# Minibinder variants against a *Neokomagataea* GGDEF domain-containing protein

Target sequence: YIINIDIDNFKKINDKFGHEIGDNVLVYIFNICKLFYPISSYRFGGDELIIISNNNIQLSLYKLYAIFLLIQKFSEINSFNVSISVGIIFCPRAADLNKYLNESDSLMYESKKHNGNYYTLSSCNLN

Starting binder: MEHMMRVVVNRFYTLISRVKARVEKGDKKKAEKNHKQLKKIIRKSSKDELEVHEVIAQHIYDDQKKEHPELKDLLKYLEDLLKLIRELRAQ

Predicted complex (target, then binder):
Amino acid sequence: YIINIDIDNFKKINDKFGHEIGDNVLVYIFNICKLFYPISSYRFGGDELIIISNNNIQLSLYKLYAIFLLIQKFSEINSFNVSISVGIIFCPRAADLNKYLNESDSLMYESKKHNGNYYTLSSCNLN
Amino acid sequence: MEHMMRVVVNRFYTLISRVKARVEKGDKKKAEKNHKQLKKIIRKSSKDELEVHEVIAQHIYDDQKKEHPELKDLLKYLEDLLKLIRELRAQ
């Protein structure tokens, strides 16, 4: 599976609280994700994280709900409105990685239409 | 099925939070009761659930040890939970 994660409204966090707080938020969110995926490939693009994992879908969703819970608790403790948007897709072949990375990005943007801590899973994962 | 996954994760976290709150208030009897409830949940958990529970419990332990090491009873409860989870995952 490819799991594409983006921090919602990260620019607004930096604009409102400054880059030092924004960097702390970024580090915290990514450290939460790394708790569940310590031996996974990572790619960064500012406020983006890409996880490539061999976990089955059930375990992947358990981990994702735990990540959402921990982010929600962080938001409550710090009185921030911090959330993530997630795109999930099964990549059956390493040779097709760029194709499925592009699809995971589209799924992640679909998640941004919702009100934080949301994922979009491709129906192609059922094939 | 997705609602059940959310409920499972939330229940585990909520019970740990109750143990923490009761240790903070010095309510040792209620803290122990919640600790026993957690151990029952762990014993009934699937291997996928145990993997997630271990990560949550370890994260809370590391944060607690860094920020509030004076709450020794909570640290001991979390160590006991982690020991049980690891034993069951090994089997």
């Amino acid at each position: 599976y490819i799991i594409n994660i983006d921090i919602d409204n990260f620019k607004k966090i930096n604009d409102k609280f400054g880059h030092e707080i924004g960097d702390n938020v970024l580090v915290y969110i990514f450290n939460i994700c790394k708790l569940f995926y310590p031996i996974s490939s990572y790619r960064f693009g500012g406020d983006e994280l890409i996880i490539i994992s061999n976990n089955n879908i059930q375990l992947s969703l358990y981990k994702l709900y735990a990540i959402f819970l921990l982010i929600q608790k962080f938001s409550e403790i710090n009185s921030f409105n911090v959330s993530i948007s997630v795109g999930i897709i099964f990549c059956p072949r390493a040779a097709d990685l760029n194709k499925y990375l592009n699809e995971s990005d589209s799924l992640m943007y679909e998640s941004k239409k919702h009100n934080g801590n949301y994922y979009t899973l491709s129906s192609c994962n059922l094939n | 099925m997705e609602h059940m996954m959310r409920v499972v994760v939330n229940r585990f976290y909520t019970l740990i939070s109750r143990v923490k709150a009761r240790v903070e208030k010095g309510d040792k009897k209620k803290a122990e009761k919640n600790h026993k409830q957690l151990k029952k949940i762990i014993r009934k958990s699937s291997k996928d659930e145990l993997e997630v529970h271990e990560v949550i419990a370890q994260h809370i332990y590391d944060d607690q040890k860094k920020e509030h090491p004076e709450l020794k009873d909570l640290l001991k409860y979390l160590e006991d939970l982690l020991k049980l989870i690891r034993e069951l995952r090994a089997q």

None of these binders was made or assayed, so all structures and binding effects are computational predictions.

## Helix 3 and the surface around target Y62

According to the structural model, the binder mutations R6K and E49A left binding about unchanged from the starting design, which remained the template (the best design so far). K6, in helix 1, lay against target Y65 as arginine had. A49, in helix 3, still touched target Y62 but lost the glutamate's hydrogen bond, suggesting that this bond was dispensable.

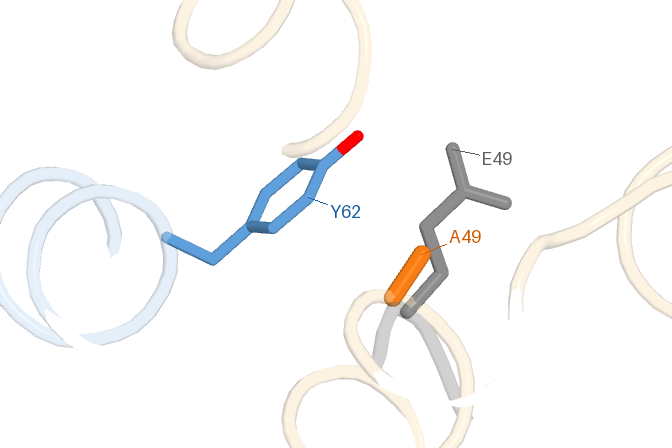
E49A beside target Y62, with the old side chain in gray, the new one in orange and target residues in blue. These views use one predicted model apiece and draw its polar contacts as dashes; the description keeps to bonds found in a majority of the models.

The D48N/E51D/H59F variant looked like a far weaker binder than the template in the prediction. In helix 3 of the template, D48 and E51 rested on target L59, E51 formed a salt bridge with target K63, and H59 met target L35 and L70. The variant could not be placed reliably, but a shorter acid at position 51 may have struggled to reach the lysine.

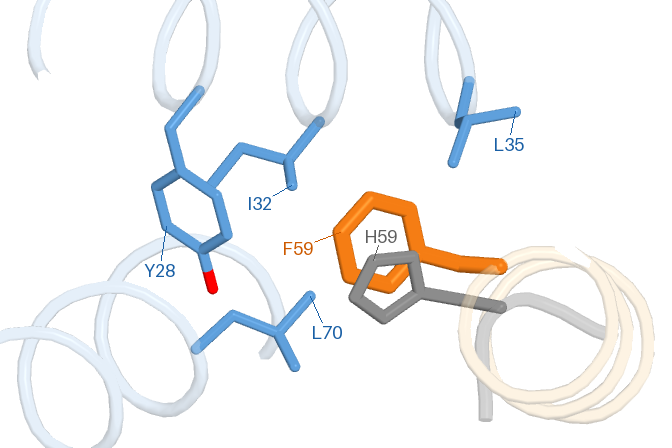
H59F with target Y28, I32, L35 and L70.

In the calculations, N10G with E51N appeared to compromise binding severely, and no dependable complex emerged. Binder N10, in helix 1, had only grazed target L69, but glycine tends to destabilize helices. Asparagine at position 51 also removed the charge that had paired with target K63. Either could have contributed.

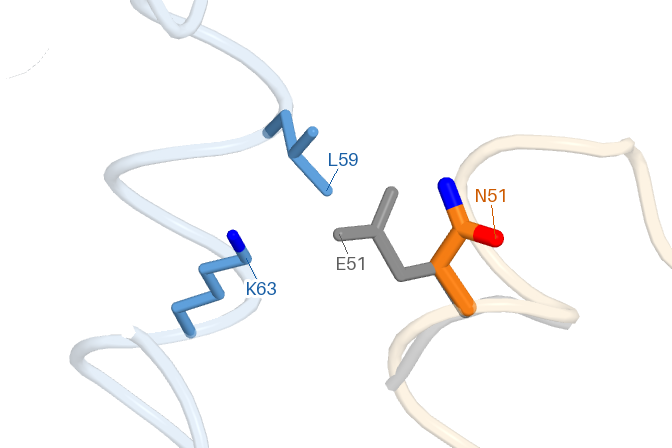
E51N, overlaid on the earlier design's pose, with target L59 and K63.

For D48S/E49N/V52L, the predicted effect on binding was strongly unfavorable, and the binding mode was uncertain. Binder D48 and E49 had contacted target L59 and Y62, respectively, while V52 sat against target Y62 and K63. Leucine may have been too large for that space, although its effect was not isolated.

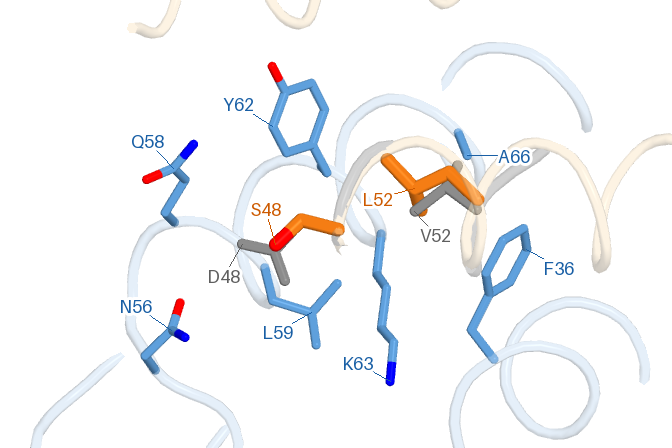
V52L and D48S, overlaid on the earlier design's pose, with target residues including L59, Y62 and K63.

## The N-terminal end of helix 1

The model indicated that E2Y/E49A/H59W greatly decreased binding. Binder E2 had lain against target Y65 and hydrogen-bonded to target Y119, whereas Y2 only brushed them. W59 kept the histidine's contacts with target L35 and L70, and binder V9 lost touch with target L69. Because E49A had been tolerated earlier, the new aromatic residues were the likelier causes.

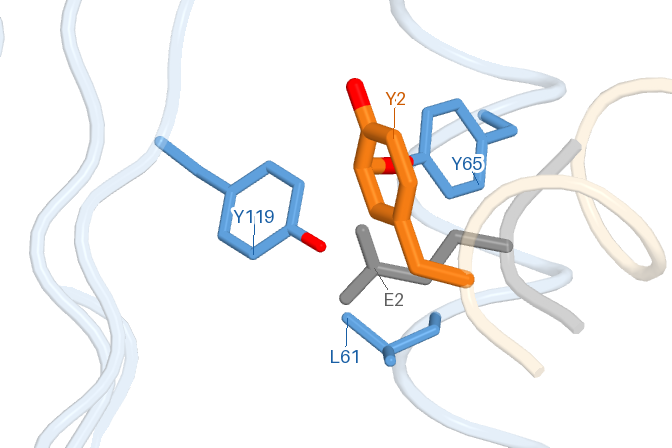
E2Y with target L61, Y65 and Y119.

The E2N/M5N variant was modelled as a much poorer binder than the template. N2 hydrogen-bonded to target Y119 and made a backbone hydrogen bond with target Y65. Binder M5 had spanned target Q58, L61, Y62 and Y65, but N5 reached only the tyrosines, hydrogen-bonding to Y62. The new polar contacts probably could not replace methionine's broad nonpolar coverage.

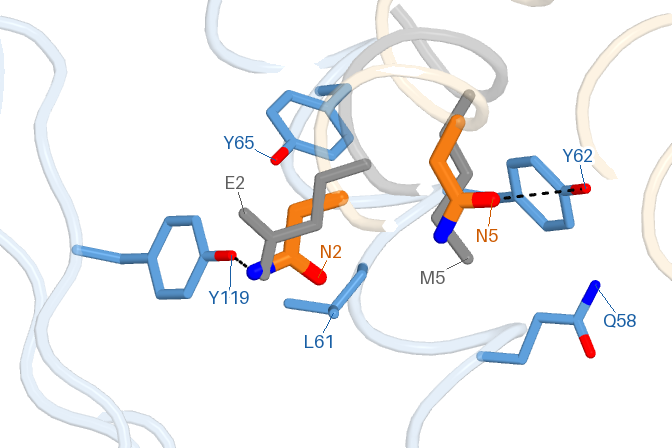
M5N and E2N with target Q58, L61, Y62, Y65 and Y119.

Computationally, E2P with E49L appeared to boost binding, and this variant became the template. P2 gave up the hydrogen bond to target Y119 and made a backbone hydrogen bond with target Y65. L49 lay against target Y62 without the glutamate's hydrogen bond. Binder D48 gained a hydrogen bond to target N56, while binder V8 and V9 lost contact with target Y62 and L69, respectively. Proline suits the start of a helix and leucine suits an aromatic neighbor, but their contributions were not separated.

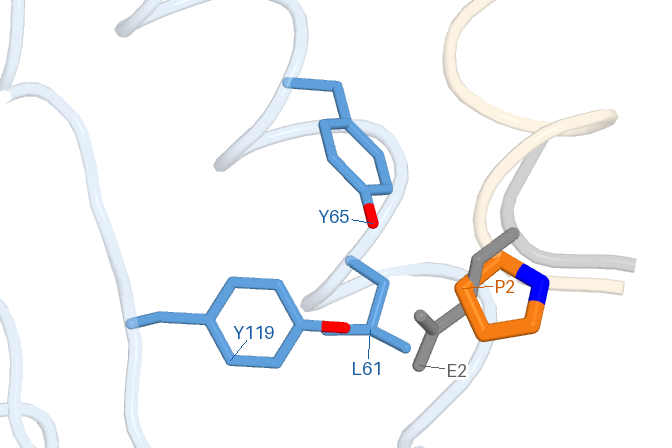
E2P with target L61, Y65 and Y119.

For P2R/Y13R/L49K, the computed verdict on binding was sharply unfavorable, with no trustworthy placement. Besides replacing the binder's newly acquired proline and leucine, the mutations removed Y13, whose ring had rested on target L69, L70 and K73. The added positive charges probably suited these largely nonpolar contacts poorly, especially beside K73.

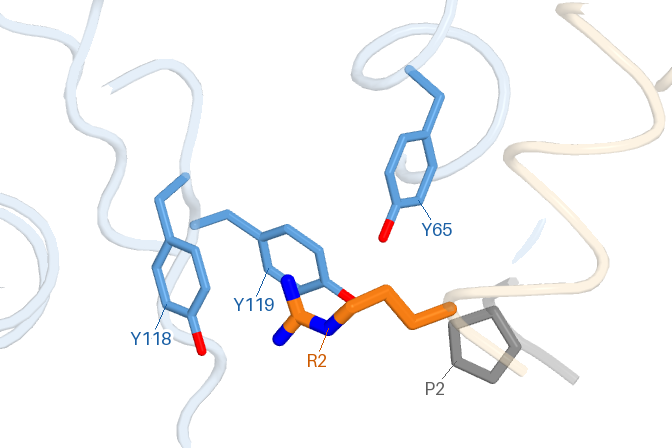
P2R with target Y65, Y118 and Y119.

According to the model, P2R/R6N/V52M decreased binding substantially and left the complex poorly defined. Binder P2 and R6 had both engaged target Y65, and asparagine offered less chain to lay along that ring. Methionine, like leucine earlier, may have crowded the space occupied by binder V52 beside target Y62 and K63.

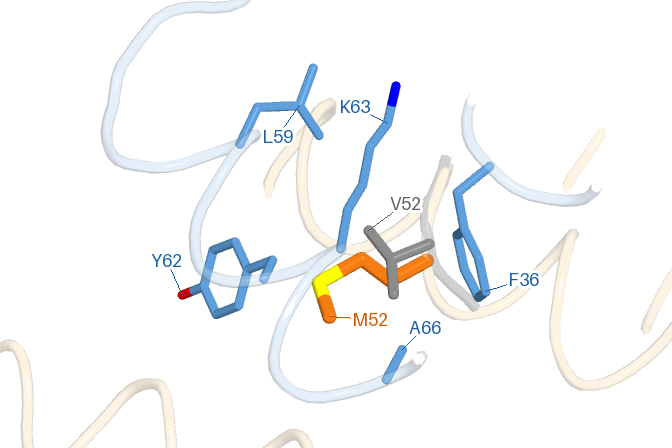
V52M, overlaid on the earlier design's pose, with target F36, L59, Y62, K63 and A66.

## Contacts along both helices

The P2L/L49V/E51L variant looked far worse than the template in predicted binding, and its orientation was unresolved. The mutations removed the binder's proline near target Y65, shortened the side chain facing target Y62 and eliminated the salt bridge to target K63. Leucine at position 51 might have suited target L59, but it could not pair with the lysine's charge.

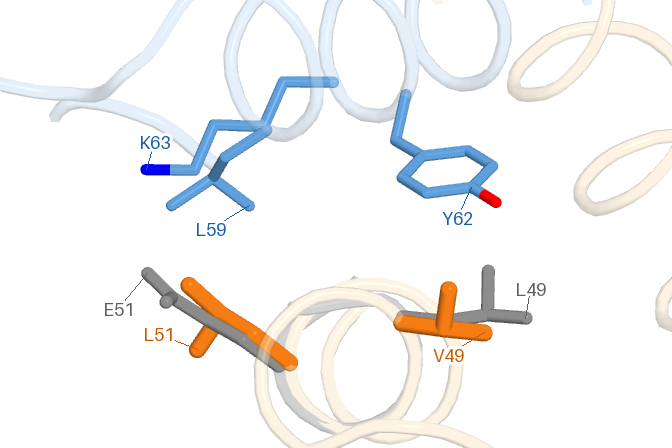
E51L and L49V, overlaid on the earlier design's pose, with target L59, Y62 and K63.

In the prediction, M5L with R6F appeared to compromise binding badly, yielding no reliable pose. Branched leucine may have fitted less well than the binder's flexible M5 among target Q58, L61, Y62 and Y65. Likewise, a rigid phenyl ring may not have reproduced the way binder R6 lay along target Y65.

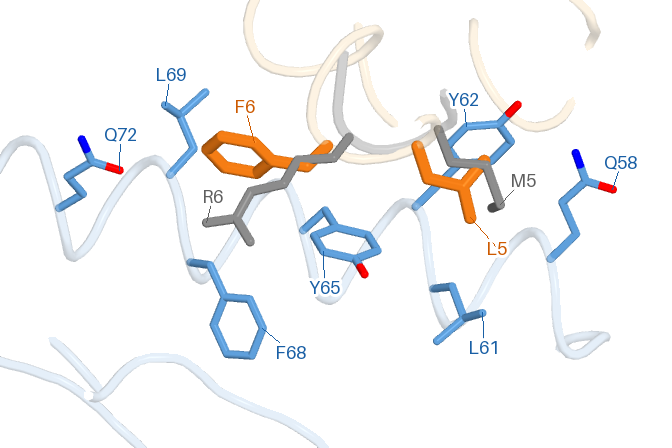
M5L and R6F with target residues including Q58, L61, Y62 and Y65.

For P2E with L49Q, the predicted effect on binding was unfavorable. Binder E2 recovered its hydrogen bond to target Y119, and Q49 formed one with target Y62. Binder V8 and V9 regained their earlier contacts, while D48 lost its bond to target N56. This return toward the starting interface suggested that side-chain hydrogen bonds from positions 2 and 49 were worth less than the proline and leucine together.

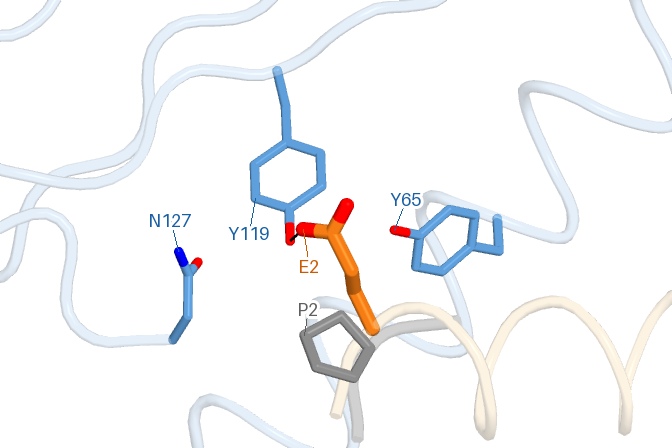
P2E with target Y65, Y119 and N127.

The model indicated that P2L with I56D greatly decreased binding, and it could not position the variant with confidence. Binder P2 had hydrogen-bonded to target Y65 through the backbone, and I56, in helix 3, had covered target A66. Burying aspartate against that methyl group would probably be costly, although the loss of proline may also have mattered.

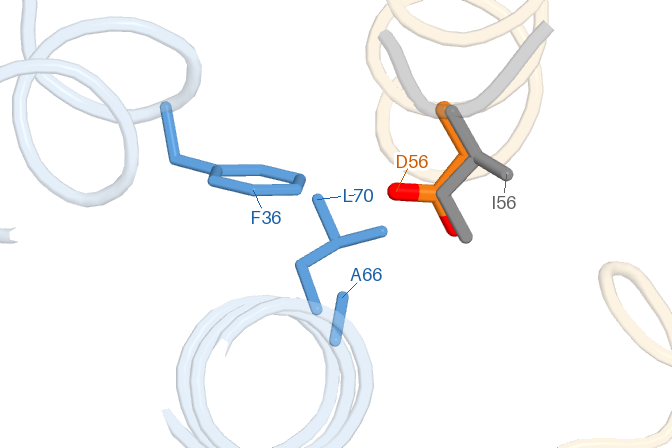
I56D, overlaid on the earlier design's pose, with target F36, A66 and L70.

The R6I/E51M/V52L variant was predicted to bind much more weakly than the template, again without a settled pose. It placed a β-branched residue next to target Y65, removed the acid facing target K63 and enlarged the binder's V52. The last two changes echoed earlier losses, but no single cause could be assigned.

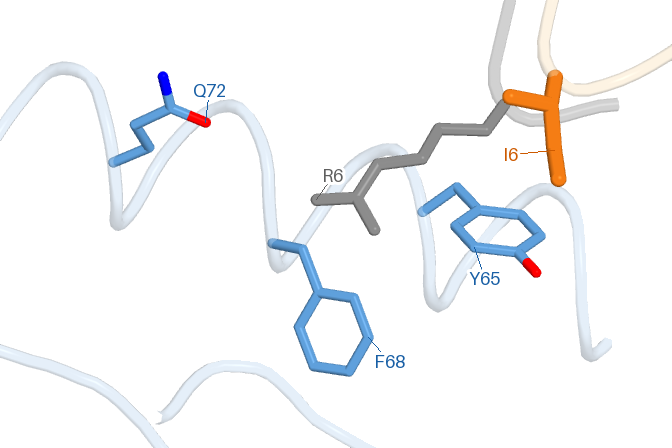
R6I, overlaid on the earlier design's pose, with target Y65, F68 and Q72.

## Helices 1 and 3 near target L70 and L35

In the calculations, R6K with Y13V appeared to compromise binding heavily. Binder K6 preserved the contact with target Y65. V13 still touched target L69 and K73 but no longer reached L70. Since R6K had been tolerated before, losing the large tyrosine ring was the more plausible cause.

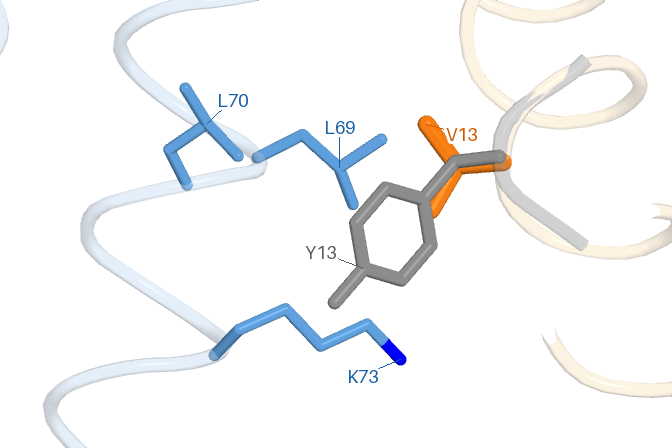
Y13V with target L69, L70 and K73.

For R6K/V8Q/H59F, the predicted effect on binding was favorable, and this variant became the template. Binder K6 stayed against target Y65. V8 had made no consistent contact in the preceding template, whereas Q8 both lay against target Y62 and hydrogen-bonded to it. F59 presented a less polar ring than histidine to target L35 and L70. Binder D48 also gained a hydrogen bond to target Q58 and a contact with Y62. No mutation could be credited alone, but the result suggested that the earlier D48N/E51D/H59F variant had suffered from its changes at positions 48 and 51.

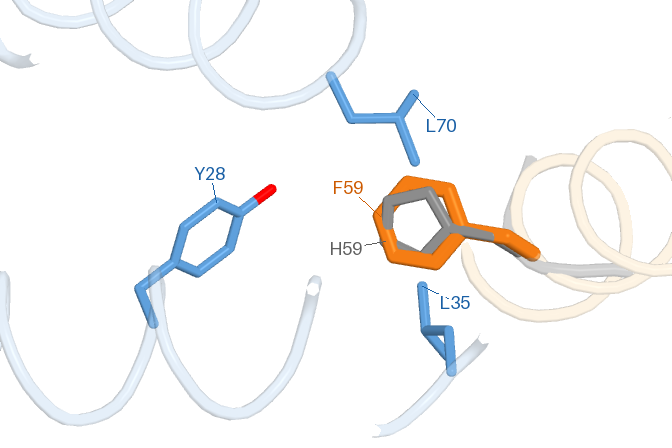
H59F with target Y28, L35 and L70.

According to the model, E54D with V55I decreased binding steeply, with no credible complex, so the template was kept. In helix 3, binder E54 had no persistent target contact, while V55 rested on target L35 and F36. Isoleucine may have overfilled that site, or aspartate may have weakened the helix.

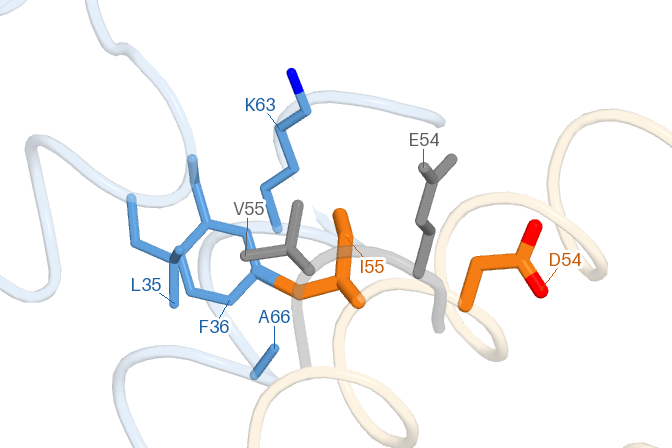
V55I and E54D with target L35, F36, K63 and A66.

## The assembled interface

The best design carried E2P, R6K, V8Q, E49L and H59F. Its interface was modelled with confidence, and its predicted binding was far better than that of the starting design.

Final binder: MPHMMKVQVNRFYTLISRVKARVEKGDKKKAEKNHKQLKKIIRKSSKDLLEVHEVIAQFIYDDQKKEHPELKDLLKYLEDLLKLIRELRAQ

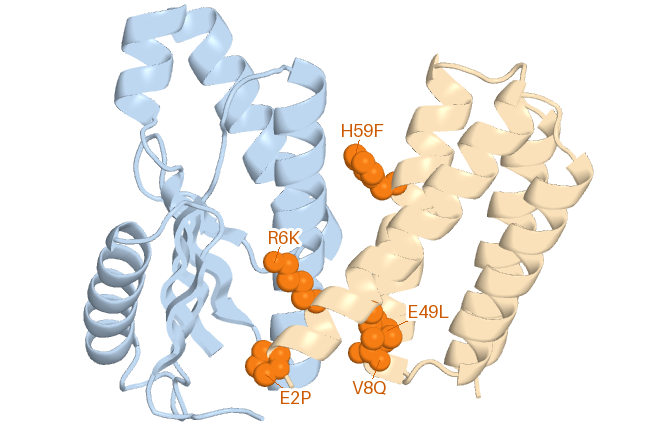
The final complex, with the target in pale blue, the binder in pale orange and side chains that differ from the start as orange spheres.

Every variant combined mutations, so preferences at single positions are inferences. On binder helix 1, the predictions favor proline at position 2 and a long, basic side chain at 6, both beside target Y65. They also favor methionine at 5 across target Q58, L61, Y62 and Y65, glutamine at 8 to hydrogen-bond with target Y62, and a large aromatic residue at 13 over target L69, L70 and K73. Binder V9, which lay against target Y62, Y65 and A66, was never varied.

On binder helix 3, the predictions favor aspartate at 48 for hydrogen bonds to target N56 and Q58, leucine at 49 against target Y62, and glutamate at 51 to pair with target K63. Compact valines appear to suit position 52, beside target Y62 and K63, and position 55, beside target L35 and F36. Isoleucine at 56 covers target A66, and phenylalanine at 59 covers target L35 and L70.

The predictions argue against shortening or neutralizing binder E51, enlarging V52 or V55, replacing M5 or Y13, and putting a charge at position 56. Overall, they favor closely fitted nonpolar side chains supported by a salt bridge and well-placed hydrogen bonds.